Tuning a nanobody against a blue light sensor protein

The target, from a blue light sensor protein of the Stenotrophomonas maltophilia group: MPLHVLVYCSQAIPGLTFDQIDDLAKDAAAHNAIAGVTGVLLTDGKRSLQYLEGPEEGLALAYSRIINATSHLGVIELGRSEGGPRRFPYWSMRW

The starting binder, a nanobody: EVQLVESGGGVVQPGGSLRLSCVASRIIDDSYGMAWYRQTPGNQRDWLATIVKGDRTMYADSVKGRFTVSRDNAKNTVYLQMNSLRPEDTALYYCRDLTDDYWGQGTLVTVSS

Computed backbone of the complex, before any changes:
Amino acid sequence: MPLHVLVYCSQAIPGLTFDQIDDLAKDAAAHNAIAGVTGVLLTDGKRSLQYLEGPEEGLALAYSRIINATSHLGVIELGRSEGGPRRFPYWSMRW
Amino acid sequence: EVQLVESGGGVVQPGGSLRLSCVASRIIDDSYGMAWYRQTPGNQRDWLATIVKGDRTMYADSVKGRFTVSRDNAKNTVYLQMNSLRPEDTALYYCRDLTDDYWGQGTLVTVSS
Repeated sequence: MPLHVLVYCSQAIPGLTFDQIDDLAKDAAAHNAIAGVTGVLLTDGKRSLQYLEGPEEGLALAYSRIINATSHLGVIELGRSEGGPRRFPYWSMRW
Repeated sequence: EVQLVESGGGVVQPGGSLRLSCVASRIIDDSYGMAWYRQTPGNQRDWLATIVKGDRTMYADSVKGRFTVSRDNAKNTVYLQMNSLRPEDTALYYCRDLTDDYWGQGTLVTVSS
């Protein structure tokens, strides 16, 4: 019931194309929608910052995908919290 | 393709402890996300804990501070240490391979006086 929040940053592996990043974003959006996860991924193509919110299982599923993904490195968790309001209507990527 | 076998369930008094094991039929390394769930009759499976690369963990609020997930990759095994057990922890406990989405058969935990 209560929303949980997860914030992390990471670095993209060298050599990802715009099309590959776009495909990764579409796949993430689809999985996050099913899991009830909303938020935003901010990226400049090299570094990323992601804010995620949702039910605790949905965040755990998203986190598993994030940590096991081969498209980025150096995942640093910046924070977790609970009990806040939903801030985003859906998950999206912003350049 | 992947077989997951849970064990370690049993009957325990309130306040007691149990350690569940989940052994995989193939090599599980740090690249696999593994999770524990539980289910009572007539209800959906409830997520409890997840362990991923680098032994990073997440826990459901209902078990945080009482349950600990860990793994031993040399044994292809994921563990759930359950402490301070309560009657509401009575359930069938499952492990799940989050990478390939396989489930084990479950191991029964009964917490009763």

The site is a largely helical face running from target Glu56 to Asn68, bordered by His4, Leu6, Val75, Arg80 and Glu82. The nanobody meets it mainly with its CDR2 loop and framework. Numbering is sequential along each chain, not by an antibody scheme. All structures and binding effects are computed, not measured.

Each round mutates the reference, the best binder so far. Would you expect p.Tyr32Asn, p.Val52Ile and p.Arg96Leu together to destabilise the complex? Binder Tyr32 (CDR1) grazes target Asn68, Val52 (CDR2) rests against Ser64 and Ile67, and Arg96 (CDR3) brushes Glu57 and Leu61. Yes, the complex is likely much less stable. No reliable binding pose emerges, and the loss cannot be assigned to one mutation.

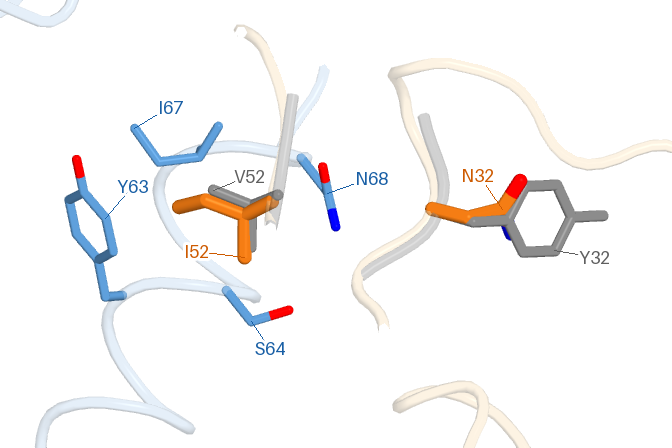
Binder p.Val52Ile and p.Tyr32Asn, overlaid on the reference pose near target Ser64, Ile67 and Asn68, with old side chains gray, new ones orange and target residues blue. Dashes in these pictures mark polar contacts in a single prediction; the text follows the consensus of the predictions, so the two can differ.

Tighter or looser binding after p.Gly33Glu, p.Thr50Phe and p.Arg56Tyr? Binder Gly33 (CDR1) skims target Ser64 and Asn68. In CDR2, Thr50 grazes Ala60, while Arg56 lies against Tyr63 and Ile67 and hydrogen-bonds to the Val75 backbone. Much looser, by prediction. The pose becomes uncertain, perhaps through crowding or loss of the arginine's bond.

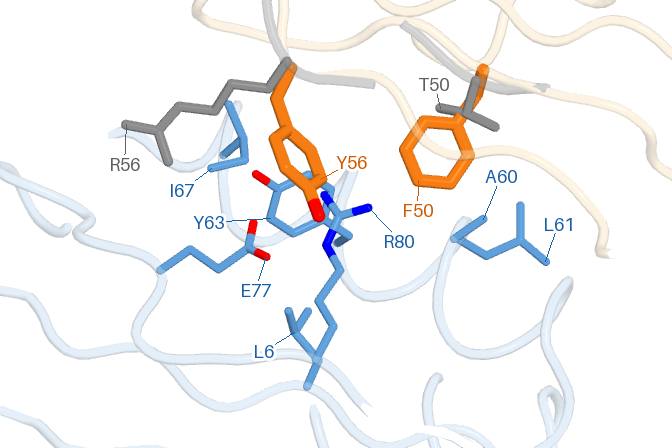
Binder p.Arg56Tyr and p.Thr50Phe, overlaid on the reference pose near target Ala60, Tyr63 and Ile67.

If p.Gly33Ser alone were made, at that glycine beside target Ser64 and Asn68, would binding suffer? No, it is predicted to improve. Ser33 hydrogen-bonds to both, and binder Leu98 (CDR3) now settles against target Leu61. A small hydroxyl seems well suited to these polar neighbours. This variant becomes the reference.

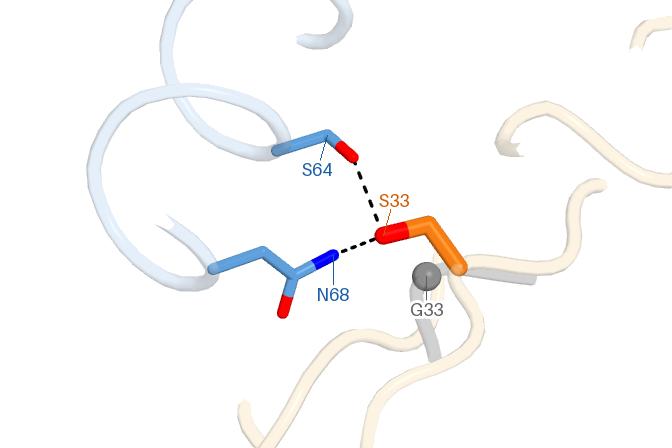
Binder p.Gly33Ser with target Ser64 and Asn68.

Is binding lower or higher after p.Val52Ile, p.Thr57Tyr and p.Thr99Ile? Binder Val52 now touches target Tyr63, Ser64 and Ile67, Thr57 (CDR2) grazes Arg80, and Thr99 (CDR3) has no consistent partner. Predicted binding is far lower, with no dependable pose. Isoleucine's extra carbon may overfill a snug spot at 52.

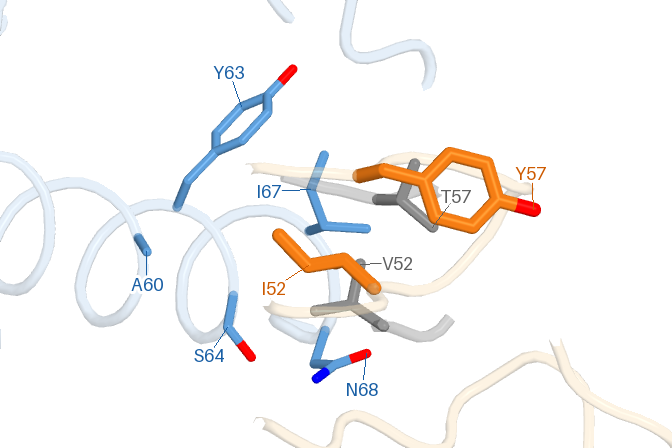
Binder p.Val52Ile and p.Thr57Tyr, with target Tyr63, Ser64 and Ile67.

Do p.Thr57Tyr and p.Thr99Ile strengthen binding if Val52 is left alone? Of the two threonines, only Thr57 reaches the target, lightly, at Arg80. No, modelled binding gets weaker. The pose is still unresolved, but the drop is smaller, suggesting that Ile52 adds harm of its own.

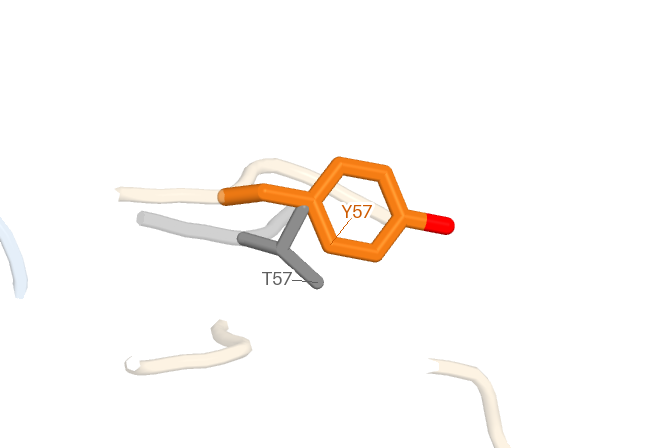
Binder p.Thr57Tyr, with no target residue close enough to draw.

Would you expect p.Tyr32Phe, together with p.Thr57Tyr and p.Thr99Ile, to destabilise the complex? Like Thr99, Tyr32 makes no lasting target contact in the reference, while Thr57 grazes Arg80. No, the complex is likely stabilised. The Phe32 backbone hydrogen-bonds to target Asn68 and the Tyr57 backbone to Arg80. Ile99 leans on Asn68, while Ser33 loses its bond there.

Only one hydroxyl separates this variant from the previous one, so Phe32 makes the difference in this background. Since its bond uses the backbone, the ring may help by positioning the loop. All three mutations enter the reference.

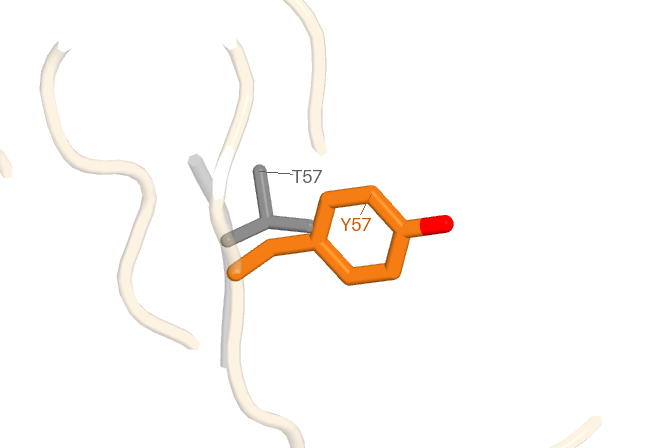
Binder p.Thr57Tyr, with no target residue within drawing range.

Tighter or looser binding after p.Ile28Phe and p.Thr50Ile? Binder Ile28 (CDR1) has no regular target contact, and Thr50 only skims target Ala60. Tighter, in the model. Ile50 fits against Ala60 and Ser64, while Phe28 gains no steady partner. Better nonpolar filling at 50 is the plausible cause, though the pair is not separated. Both are carried forward.

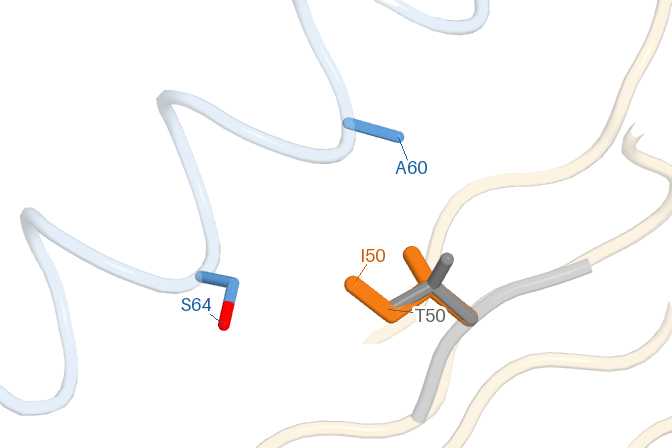
Binder p.Thr50Ile with target Ala60 and Ser64.

If p.Lys53Arg were made, where the CDR2 lysine lies along target Ile67, would binding suffer? Yes, predicted binding suffers badly, and the binder cannot be placed reliably. The charge is unchanged, so arginine's broader tip may be the difficulty.

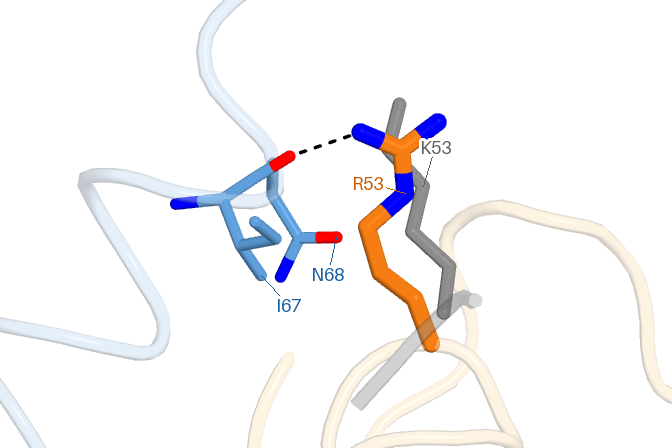
Binder p.Lys53Arg with target Ile67 and Asn68.

Is binding lower or higher after p.Ile50Arg, which replaces the side chain resting on target Ala60 and Ser64? Far lower, as computed, with no convincing pose. A long, charged side chain probably finds neither room nor an acidic partner there.

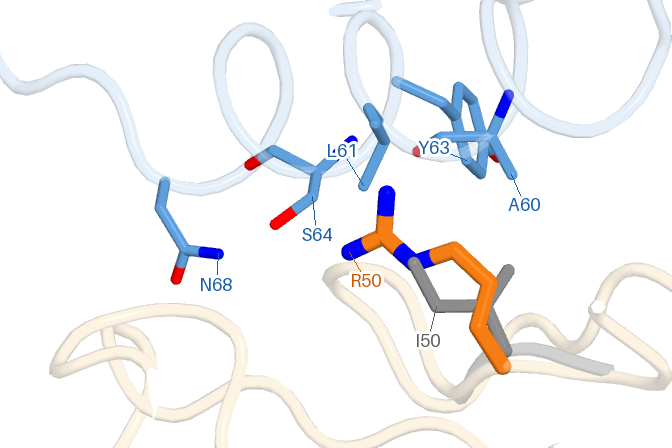
Binder p.Ile50Arg, overlaid on the reference pose near target Ala60, Leu61 and Ser64.

Do p.Arg56Lys, p.Arg96Thr and p.Leu98Gly strengthen binding? Binder Arg56 engages target Tyr63, Ile67 and the Val75 backbone, Arg96 brushes Glu57 and Leu61, and Leu98 covers Leu61. No, predicted binding gets much weaker, and the pose is unclear. All three side chains shrink, and any could be responsible.

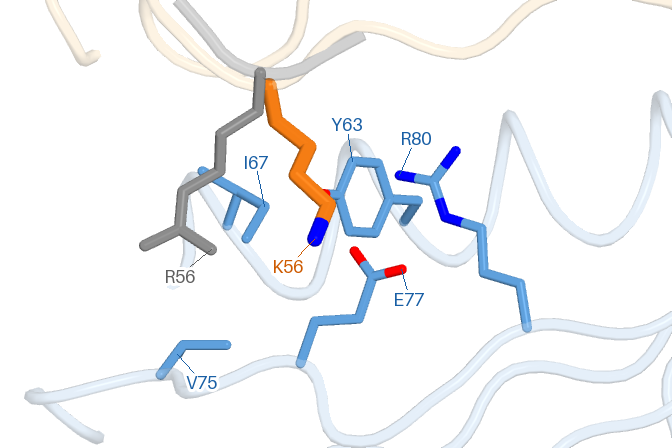
Binder p.Arg56Lys, overlaid on the reference pose near target Tyr63, Ile67 and Val75.

Would you expect p.Phe32Ser to destabilise the complex, given that Phe32 bonds to target Asn68 through its backbone? Yes, it is likely destabilised. Ser32 holds no stable contact, and binder Met58 (CDR2) leaves target Leu6, although Ser33 regains its bond to Asn68. This fits the idea that the phenyl ring positions the backbone.

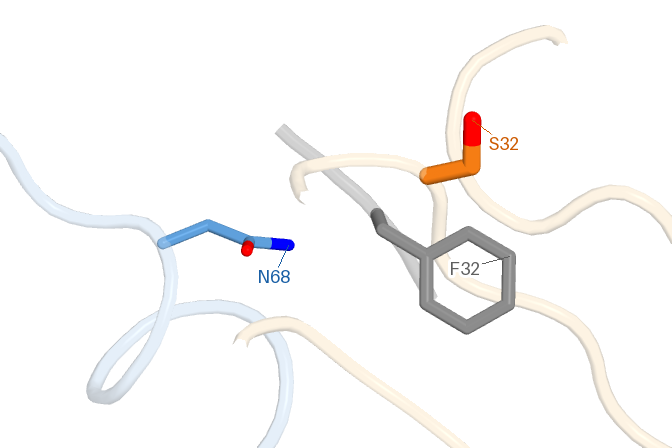
Binder p.Phe32Ser with target Asn68.

Tighter or looser binding after p.Phe32Thr and p.Lys53Thr? Binder Phe32 supplies that backbone bond to target Asn68, and Lys53 touches Ile67. Much looser, the prediction says, without a trustworthy pose. Losing the ring and shortening the reach to Ile67 may both contribute.

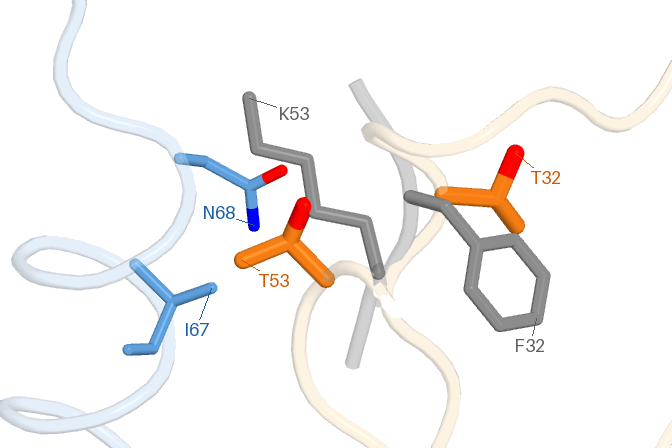
Binder p.Lys53Thr and p.Phe32Thr, overlaid on the reference pose near target Ile67 and Asn68.

If p.Leu98Tyr were made, where the leucine sits against target Leu61, would binding suffer? No, it is expected to hold about steady. Tyr98 touches Ala60 as well as Leu61, binder Arg96 forms a salt bridge with target Glu57, and Lys53 reaches Asn68. Binder Met58 trades target Leu6 for Leu59. The ring seems tolerated, but the added contacts bring no clear gain, and the reference keeps leucine.

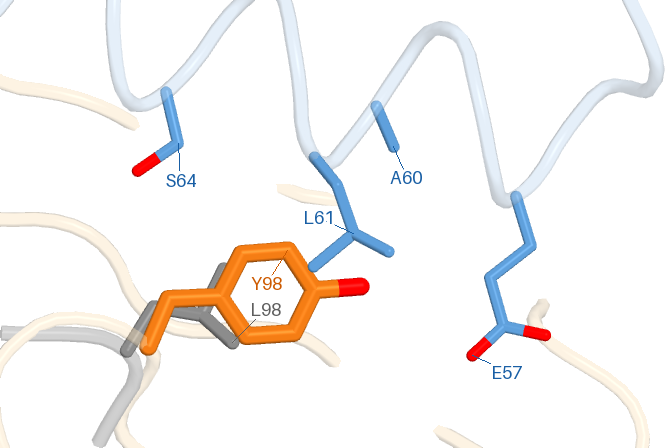
Binder p.Leu98Tyr with target Glu57, Ala60 and Leu61.

Is binding lower or higher after p.Arg96Leu alone, at an arginine that only brushes target Glu57 and Leu61? Computed binding is far lower, and the pose is undetermined. Such light contacts hardly explain this. The positive charge may matter near Glu57, or the side chain may support CDR3.

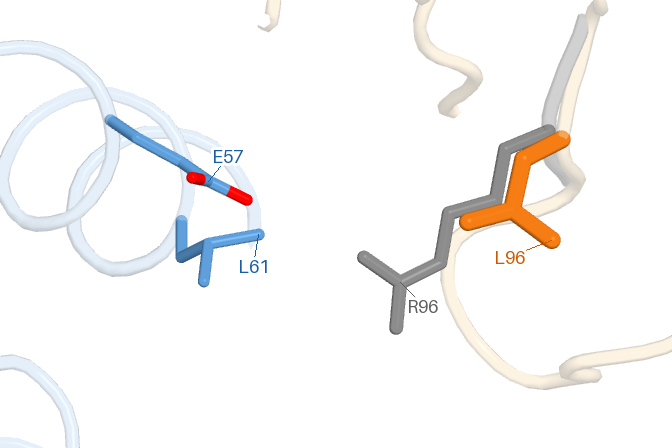
Binder p.Arg96Leu, overlaid on the reference pose near target Glu57 and Leu61.

Does p.Arg56Tyr by itself strengthen binding? The arginine spans target Tyr63 and Ile67 and bonds to the Val75 backbone. No, predicted binding gets far weaker, leaving no credible pose. A rigid ring probably cannot reproduce arginine's combination of a flexible stem and a hydrogen-bonding tip.

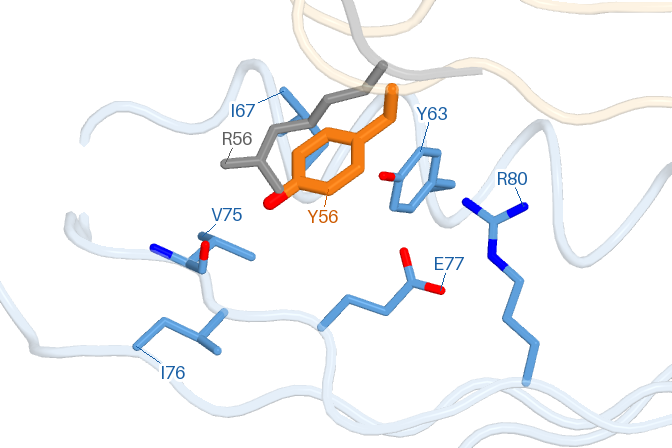
Binder p.Arg56Tyr, overlaid on the reference pose near target Tyr63, Ile67 and Val75.

Would you expect p.Phe32Tyr, p.Ile50Thr and p.Ile99Arg to destabilise the complex? Binder Phe32 bonds to target Asn68, Ile50 sits against Ala60 and Ser64, and Ile99 now just grazes Asn68. Yes, it is likely destabilised. Tyr32 and Thr50 keep only faint contacts with Asn68 and Ala60 respectively, Arg99 has no steady partner, and Met58 loses target Leu6. Binder Ser31 and Ser33 gain bonds to Asn68, but these apparently do not compensate. The reference stands.

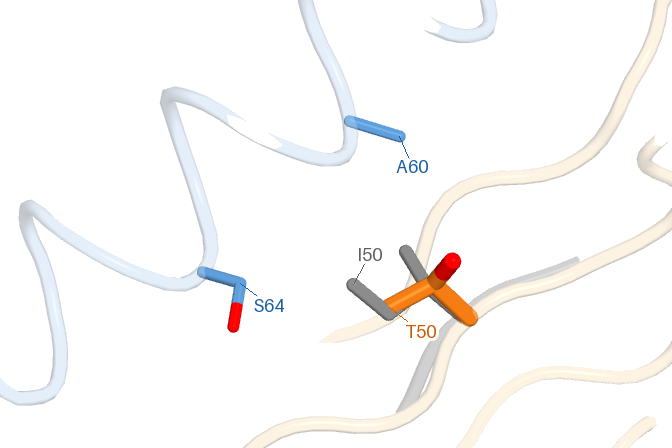
Binder p.Ile50Thr with target Ala60 and Ser64.

The best design overall comes from the seventh round and carries p.Ile28Phe, p.Tyr32Phe, p.Gly33Ser, p.Thr50Ile, p.Thr57Tyr and p.Thr99Ile. It is predicted to bind far better than the start, with moderate confidence in its interface.

Its sequence: EVQLVESGGGVVQPGGSLRLSCVASRIFDDSFSMAWYRQTPGNQRDWLAIIVKGDRYMYADSVKGRFTVSRDNAKNTVYLQMNSLRPEDTALYYCRDLIDDYWGQGTLVTVSS

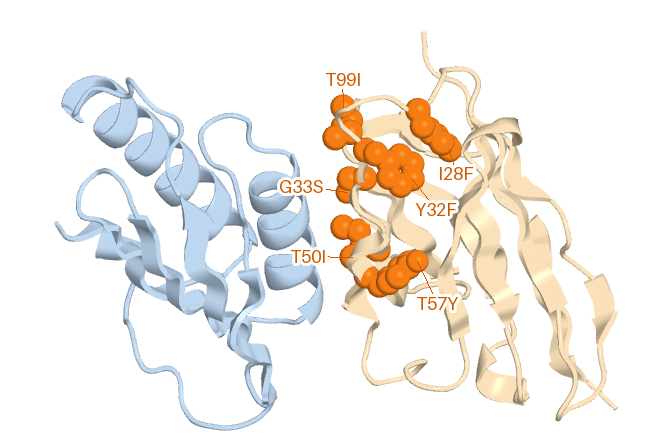
The whole final complex, with the target pale blue, the binder pale orange and side chains that differ from the start as orange spheres.

What does this target want from a binder? The predictions favor close nonpolar contact along its helix, with binder Ile50 over target Ala60 and Ser64, Val52 against Tyr63, Ser64 and Ile67, and leucine or tyrosine at 98 on Leu61. They favor lysine at 53 beside Ile67, arginine at 56 reaching the Val75 backbone, and arginine at 96 near Glu57. In CDR1, they favor a small hydroxyl at 33 for Ser64 and phenylalanine at 32, whose backbone meets Asn68.

Other contacts are modelled but never varied. Binder Tyr37 hydrogen-bonds to target Glu57, Trp47 covers Glu56, Glu57 and Ala60, and Met58 touches Leu6, Ala60, Tyr63 and Arg80. Binder Asp61 bonds to His4 despite like charges nearby on Glu56 and Glu82.

The predictions argue against arginine at 50 or 53, a small polar residue at 32, replacing Arg56 or Arg96 and, less certainly, extra bulk at 52. Even conservative swaps can be costly here, and added contacts alone do not ensure tighter predicted binding.